# Editing a minibinder against a Corynebacterium methyltransferase domain

A lone cysteine sits in a loop of this binding site, just ahead of a stretch rich in acidic side chains. The target is a *Corynebacterium* protein containing a methylated-DNA-[protein]-cysteine S-methyltransferase DNA binding domain, and its partner is a 90-residue minibinder. Every structure and binding effect described here is computed, not measured.

Target sequence: MDDLHDRVGEVLALIDDGEVTGYGEIAGAIGVPRGARAVARALANGGFGWDLAAPVIPVGTVRGGQGRSRHFIVPEMGEGENSRSAGLARRAVSFTRDGDNLLIPTSQCLDADELAERLGLSGR

Starting binder: GELPATVEVLPSGIIITVDGKSKIELTKAEVREAFATNESVVREIELQGERRAVSVGIVRKKDQAVIRVRDDETASPIARTTIPYKELFQ

A model of the two together, with the target as the first chain:
């Protein structure tokens, strides 16, 4: 278990219900600004549990324009209770479904600065 | 990083001021709907000398309302501010 894994775990514990974030945001918060892939691997291999990890989403694709609400377009994963949509619902994250994708309002997303602020407060 | 932002509550709705001069106005109805649905309201504003489309989200966190302003095309964060929920809806 490496230092990156432990730091990722610390950030996951600071994500509250109704909140989401991205791999790059976590990487930025822990001081590895181009480390999104490493964070993604730590999440995939780290044994954190789905309820803890489900709020971490791929935030790189958005749907907007036309004066409408902005959403992240996030593919559904898994089935039943182990699906992404089930995990997000248990964490009280708002979303709608569009085919194989979940549309997650961007208003719920923590940026790297907000995560870093939380992390700094918890470590003092 | 993020620009500073403040929020003023009026009988007609709210005014969010970004970077000390760029104003975003939402009606009471827009505030209530954004807060109830977590959906963002889109506005065109002048910010730092450029005309930009921004999205404004309002979400509940405990007894606070968190207001997040993002670039509408990229979802990149622009500004964030908080206000007690009771002040927003009094």
């Amino acid at each position: 278990m490496d230092d990156l894994h432990d730091r990722v775990g610390e950030v996951l514990a600071l994500i509250d219900d109704g909140e989401v974030t991205g791999y790059g945001e976590i990487a930025g918060a822990i001081g590895v600004p181009r480390g999104a892939r490493a964070v993604a691997r730590a999440l995939a291999n780290g044994g954190f549990g789905w309820d803890l990890a489900a709020p971490v989403i791929p935030v790189g694709t958005v749907r907007g324009g036309q004066g409408r609400s902005r959403h992240f377009i996030v593919p559904e994963m898994g089935e039943g209770e182990n699906s992404r949509s089930a995990g997000l619902a248990r964490r009280a994250v708002s979303f709608t479904r569009d085919g194989d994708n979940l549309l997650i309002p961007t208003s719920q997303c923590l940026d790297a600065d907000e995560l870093a602020e939380r992390l700094g407060l918890s470590g003092r | 990083g993020e620009l500073p932002a403040t929020v003023e509550v009026l009988p007609s709705g709210i005014i969010i001021t970004v970077d000390g001069k760029s104003k975003i106005e939402l009606t009471k109805a827009e505030v209530r709907e954004a807060f109830a649905t977590n959906e963002s309201v889109v506005r065109e504003i002048e910010l730092q000398g450029e005309r930009r489309a921004v999205s404004v989200g309002i979400v509940r966190k405990k007894d606070q309302a968190v207001i997040r302003v993002r670039d509408d095309e990229t979802a990149s964060p622009i500004a964030r501010t908080t206000i007690p929920y009771k002040e927003l809806f009094q």

Edits are always to the binder. Each mutant is compared with the parent sequence, meaning the best design so far, and its edits carry forward only where stated.

## Aspartate in place of Ser55

Ser55, on a strand, only grazes target Arg70 and Thr106. How does an acid fare here?

Result: Predicted affinity decreases sharply, and no reliable pose emerges. Despite the nearby arginine, this spot may be unable to accommodate a carboxylate.

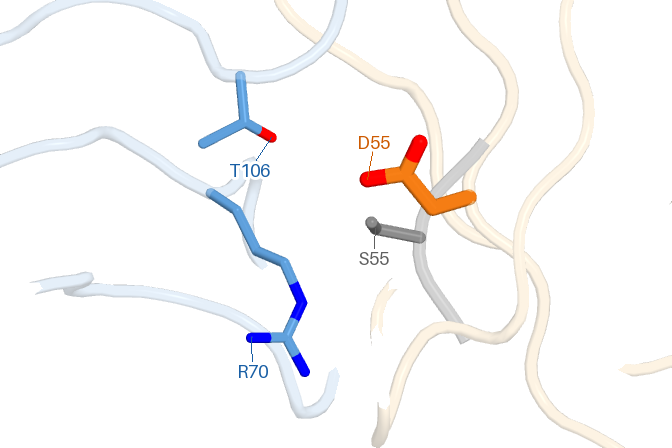
Aspartate (orange) in place of Ser55 (gray), with target Arg70 and Thr106 in blue. These views use one predicted model apiece and draw its polar contacts as dashes; some don't hold up in repeat predictions, and the text doesn't count them.

## Tryptophan in place of Asp72

Loop residue Asp72 makes a salt bridge and a backbone hydrogen bond with target Arg70. What does a large aromatic do?

Result: Predicted binding is greatly reduced, with no dependable pose. Lost charge pairing, added bulk or both could be responsible.

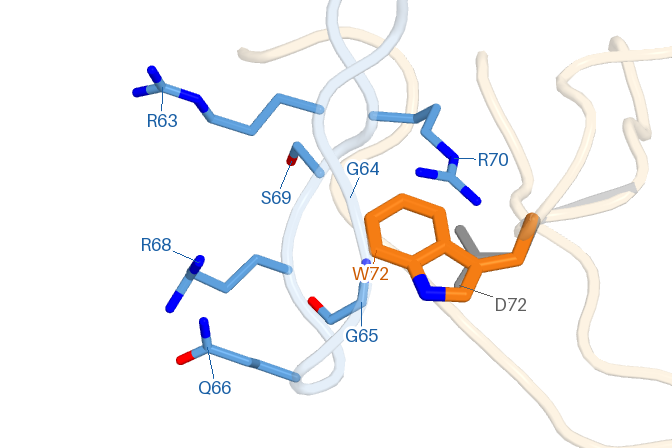
Tryptophan in place of Asp72, overlaid on the earlier pose, near target Arg68, Ser69 and Arg70.

## Lysine in place of Glu2

Glu2, in the opening loop, lies near target Asp111, another acid. What follows from reversing its charge?

Result: Predicted affinity increases, and this mutant becomes the parent sequence. Lys2 rests against target Asp111 and Asp113 and forms a salt bridge with the former, probably turning repulsion into attraction.

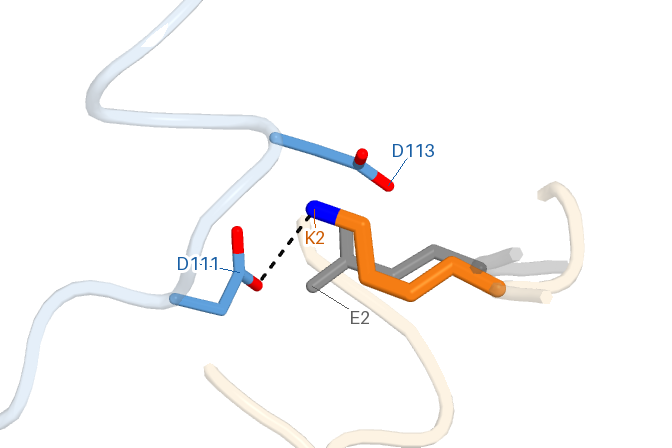
Lysine in place of Glu2, with target Asp111 and Asp113.

## Glutamine in place of Glu39

Loop residue Glu39 lies against target His71 and hydrogen-bonds to it. How does its neutral counterpart compare?

Result: Predicted affinity is lower. Gln39 keeps the hydrogen bond but not the packing, and binder Asn38 stops packing against target Ser94. Losing charge and close contact together may be the cost.

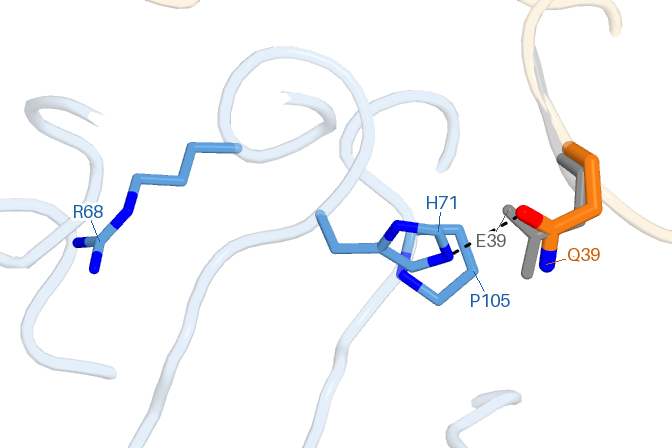
Glutamine in place of Glu39, with target Arg68, His71 and Pro105.

## Lysine in place of Asn38, histidine in place of Lys61

Loop residue Asn38 hydrogen-bonds to target Ser94 and Ser107 and touches Gln108. Lys61, on a strand, pairs with target Asp16 and Glu19 but abuts the positive Arg118. What happens when both change?

Result: Predicted binding is improved, and both edits join the parent sequence. Lys38 gives up target Ser94 for Pro105, keeping the other contacts. His61 nestles against target Asp16 and Arg118, hydrogen-bonding to both, while binder Arg70 loses its bond to the target's Thr106 backbone. Reduced repulsion or new packing may help, but neither edit is tested alone.

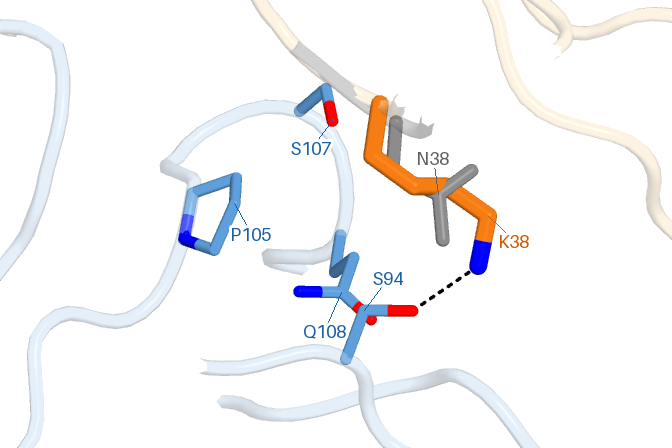
Lysine in place of Asn38, with target Ser94, Pro105, Ser107 and Gln108.

## Asparagine in place of Lys2, leucine in place of Glu39

Lys2 now pairs with both target Asp111 and Asp113, while Glu39 bonds to target His71. What if both become neutral?

Result: Predicted binding is essentially unchanged. Asn2 hydrogen-bonds to both aspartates, once through backbone, and Leu39 leans on target Arg70, His71 and Pro105. These contacts may offset the lost charges.

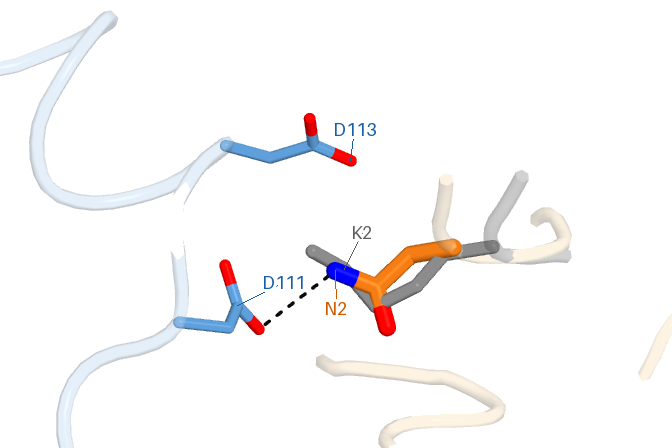
Asparagine in place of Lys2, with target Asp111 and Asp113.

## Alanine in place of Val42

Val42, on a strand, rests against target Arg70. Does its size matter?

Result: Predicted affinity stays about level. Ala42 scarcely reaches that arginine, and binder Arg70 regains its bond to target Thr106. The valine's contact seems minor or easily compensated.

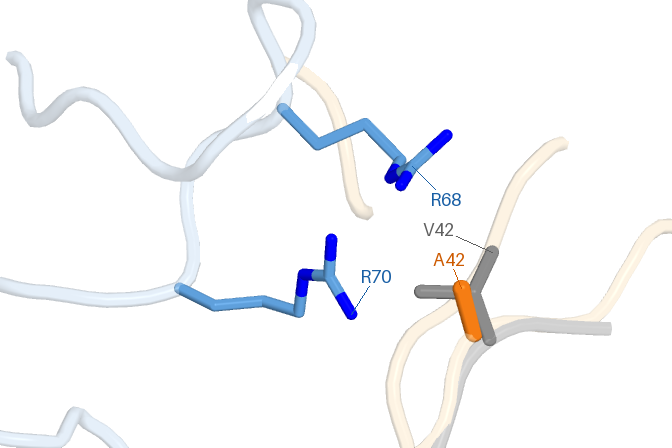
Alanine in place of Val42, with target Arg68 and Arg70.

## Leucine in place of Glu39, phenylalanine in place of Val59

Glu39 engages target His71, and strand residue Val59 touches target Ser107. What does more hydrophobic surface bring?

Result: Predicted affinity decreases. Leu39 packs as before, Phe59 spreads across target Gly18, Glu19, Ser107 and Gln108, and binder Asp72 loses its salt bridge. Because leucine is tolerated in another pairing, suspicion falls on the bulky ring in polar surroundings, though it is never tested alone.

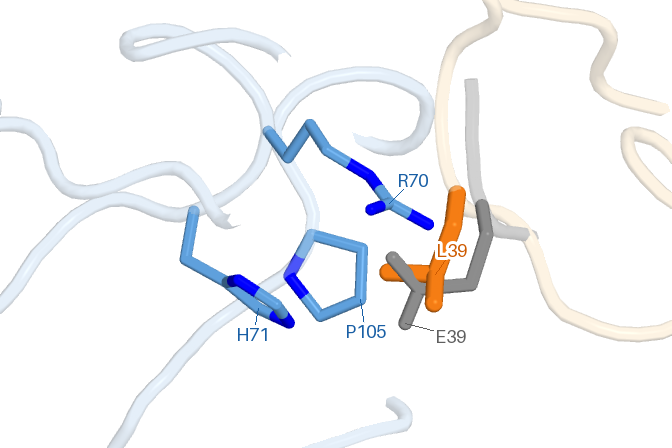
Leucine in place of Glu39, with target Arg70, His71 and Pro105.

## Glutamate in place of Lys2, histidine in place of Arg80

Lys2 forms salt bridges with target Asp111 and Asp113, as strand residue Arg80 does with target Glu114 and Glu117. How does the interface respond to changing both?

Result: Predicted affinity is far lower. Neither new residue holds a stable contact, the binder shifts, and its Asp72 loses the salt bridge to target Arg70. The acidic patch probably needs a positive partner.

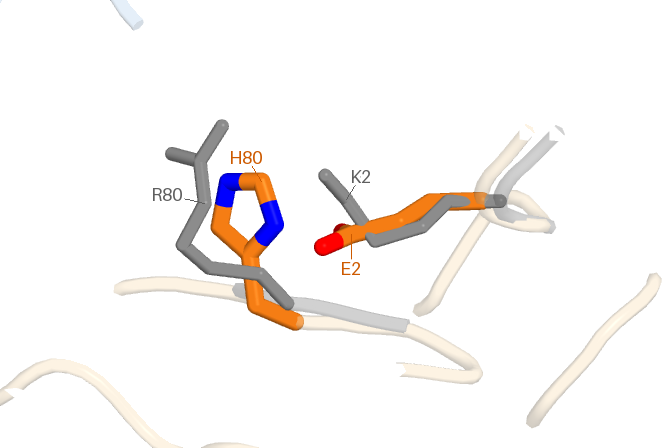
Histidine in place of Arg80 and glutamate in place of Lys2, with the old binder overlaid on the new pose.

## Proline in place of Ser55

Ser55 now sits against target Arg70. What does a rigid ring do in this strand?

Result: Predicted binding is about the same. Pro55 keeps the contact, and binder Arg70 again bonds to target Thr106. Proline often disrupts strands, but a compact, uncharged residue may be enough here.

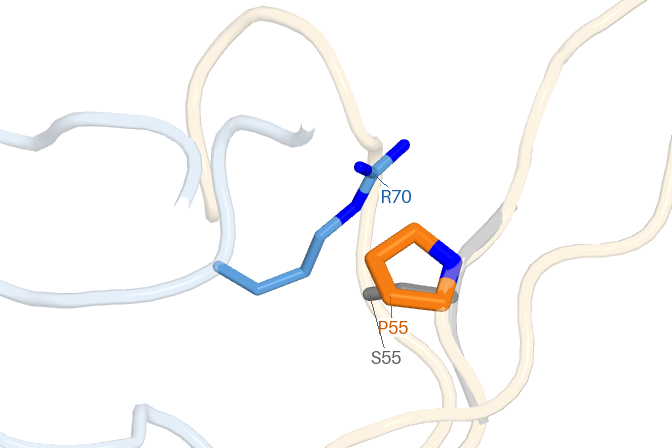
Proline in place of Ser55, with target Arg70.

## Serine in place of Glu39

Glu39 reaches out to hydrogen-bond with target His71. How does a short hydroxyl side chain compare?

Result: Predicted binding is reduced. Ser39 loses target His71 and merely brushes Ser69, although binder Lys38 gains a hydrogen bond to target Gln108. Serine likely suffers from offering neither charge nor packing.

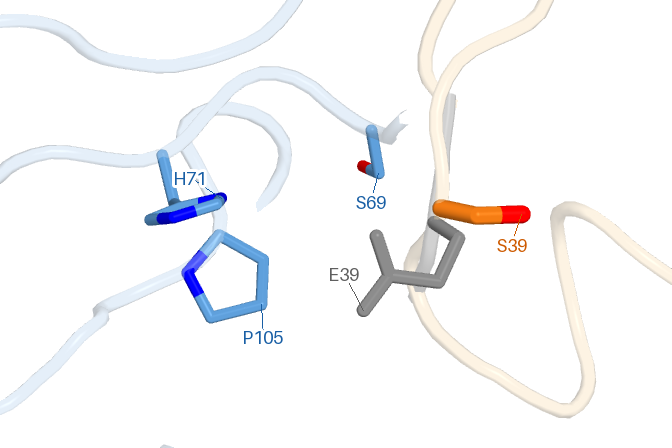
Serine in place of Glu39, with target Ser69, His71 and Pro105.

## Tryptophan in place of His61, glutamate in place of Asp72

His61 bonds to target Asp16 and Arg118, and Asp72 to target Ser69 and Arg70. What if both grow?

Result: Predicted affinity hardly moves. Trp61 touches both partners but hydrogen-bonds only to Asp16. Glu72 trades the salt bridge for hydrogen bonds and packing, while binder Glu39 gains a salt bridge with target Arg68. Gains and losses plausibly cancel.

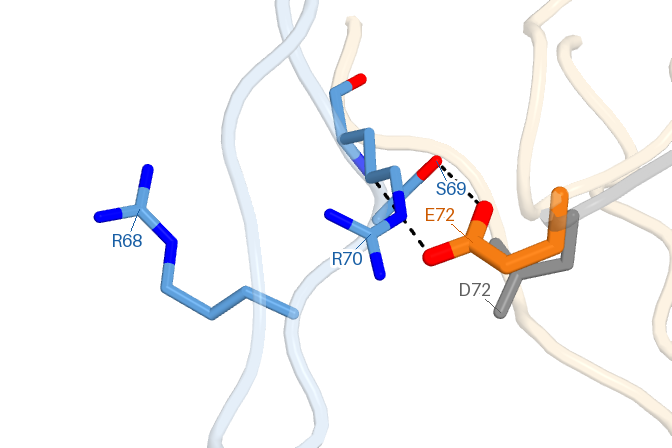
Glutamate in place of Asp72, with target Arg68, Ser69 and Arg70.

## Aspartate in place of Glu39, lysine in place of Arg80

Glu39 contacts target His71, and Arg80 bridges target Glu114 and Glu117. Does shape matter when charge is preserved?

Result: Predicted binding is effectively unchanged. Asp39 only skims target His71 and Pro105, and Lys80 pairs with Glu114 alone. Keeping the charges may count for more than the exact contacts.

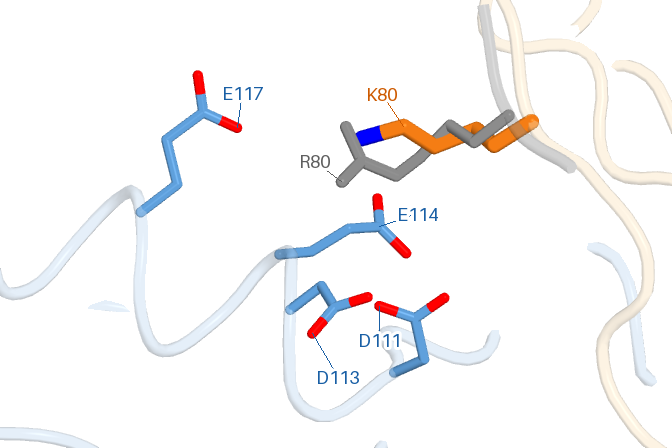
Lysine in place of Arg80, with target Asp111, Asp113, Glu114 and Glu117.

## Tyrosine in place of both His61 and Arg80

His61 hydrogen-bonds to target Asp16 and Arg118, while Arg80 pairs with target Glu114 and Glu117. How do two phenol rings fare?

Result: Predicted affinity is lower. Tyr61 packs without hydrogen bonds, and Tyr80 touches Glu114 and hydrogen-bonds to Glu117. Binder Lys2 also loses both salt bridges, so weaker charge pairing is a plausible contributor.

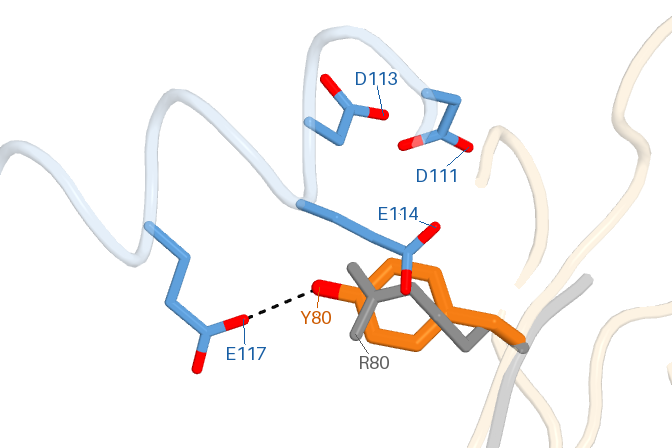
Tyrosine in place of Arg80, with target Asp111, Asp113, Glu114 and Glu117.

## Glutamate in place of Lys38, isoleucine in place of Glu39

Lys38 lies along target Pro105 and Gln108, and Glu39 along target His71. What happens when the acid moves over by one position?

Result: Predicted affinity decreases steeply. Glu38 keeps the old contacts and adds hydrogen bonds to target Ser94 and Gln108, while Ile39 touches target Ser69 and His71 without hydrogen bonding. The contacts do not explain so large a drop.

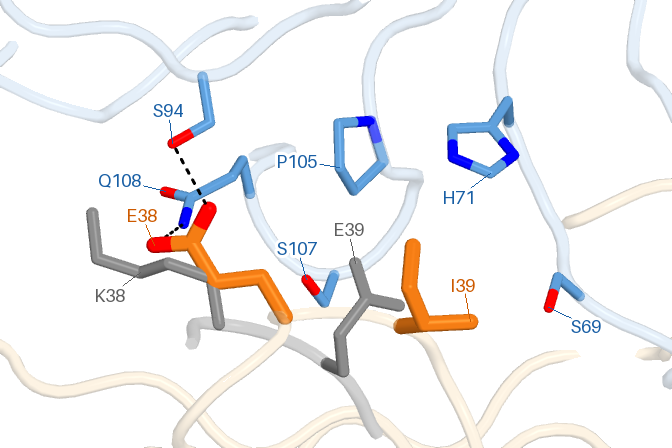
Glutamate in place of Lys38 and isoleucine in place of Glu39, near target His71, Ser94, Pro105 and Gln108.

## Alanine in place of Arg68, glycine in place of Ala75

Binder Arg68, on a strand, hydrogen-bonds to the target backbone at Ser107 and Cys109 and pairs with Glu114. Loop residue Ala75 grazes target Ser69 and Thr106. What does trimming both do?

Result: Predicted binding is severely reduced, leaving no trustworthy pose. Losing the arginine's network is the likelier cause, though glycine may also loosen the loop.

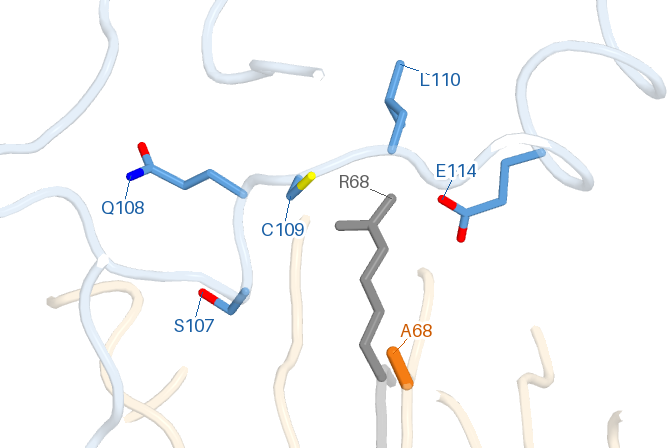
Alanine in place of Arg68, near target Ser107, Cys109 and Glu114.

## Tyrosine in place of Lys2, glutamine in place of Gly57

Lys2 pairs with target Asp111 and Asp113, while strand residue Gly57 hardly meets target Ser107. What do larger side chains bring?

Result: Predicted affinity is much lower. Tyr2 trades the salt bridges for a hydrogen bond to Asp111, and Gln57 bonds to target Thr106 and touches Ser107. Binder Glu39 and Arg68 lose hydrogen bonds to target His71 and Cys109, respectively. Crowding at position 57 may compound the lost charge.

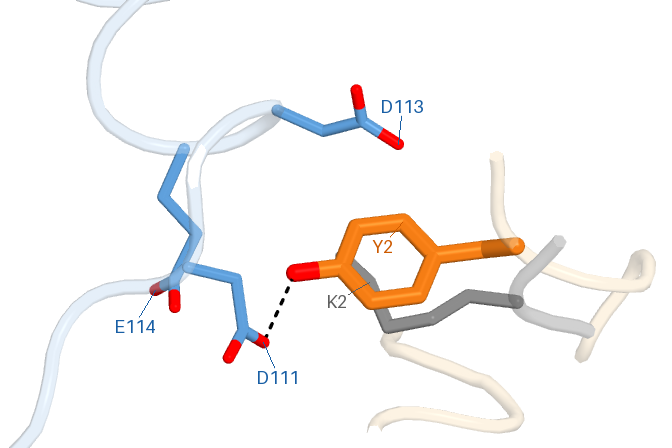
Tyrosine in place of Lys2, with target Asp111, Asp113 and Glu114.

## Glutamine in place of Arg68

Binder Arg68 bonds to target Ser107, Cys109 and Glu114, but lies near the target's positive Arg118. How does a neutral hydrogen-bond donor compare?

Result: Predicted binding is strongly reduced. Gln68 keeps both bonds to the target backbone, yet Glu114 loses its salt bridges with this position and with binder Arg80. Hydrogen bonding alone appears insufficient without arginine's charge and reach.

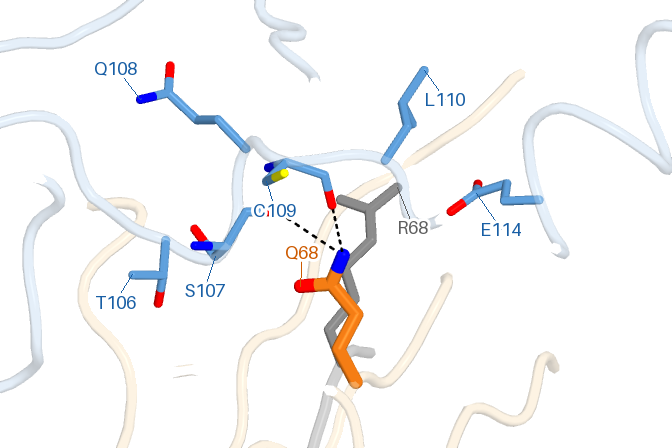
Glutamine in place of Arg68, near target Ser107, Cys109 and Glu114.

## What the predictions favor

The best design carries lysine in place of Glu2, lysine in place of Asn38 and histidine in place of Lys61. Its predicted affinity is far higher than the starting binder's, and its interface is modelled with confidence.

Final binder: GKLPATVEVLPSGIIITVDGKSKIELTKAEVREAFATKESVVREIELQGERRAVSVGIVRHKDQAVIRVRDDETASPIARTTIPYKELFQ

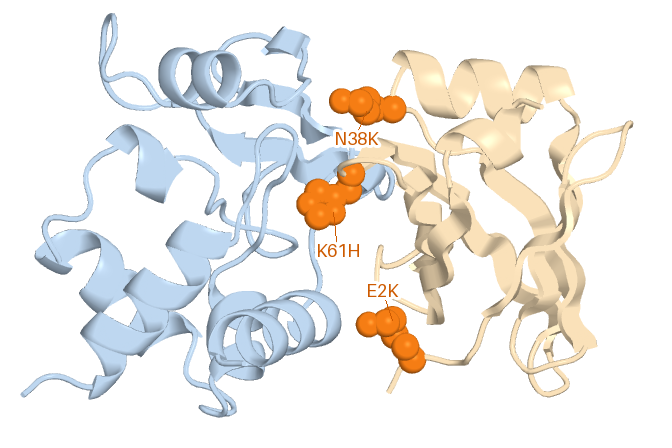
The final complex, with the target pale blue, the binder pale orange and side chains that differ from the start as orange spheres.

Above all, the predictions favor positive charge facing target Asp111, Asp113, Glu114 and Glu117. On the binder, that means arginine at 68, which also grips the backbone around the target's cysteine, a basic residue at 80, and lysine at 2, where asparagine is tolerated alongside Leu39.

Around target Ser69, Arg70 and His71, they favor acids at binder positions 39 and 72, with leucine a possible alternative at 39. Binder Lys38 and His61 are favored as a pair, while position 42 accepts alanine and 55 accepts proline.

The single edits to avoid are aspartate at 55, tryptophan at 72, glutamine at 68, glutamate at 2, and glutamine or serine at 39. Extra bulk at 57 or 59, aromatic rings at 80 and glutamate at 38 also look unfavorable, though that evidence comes only from paired edits.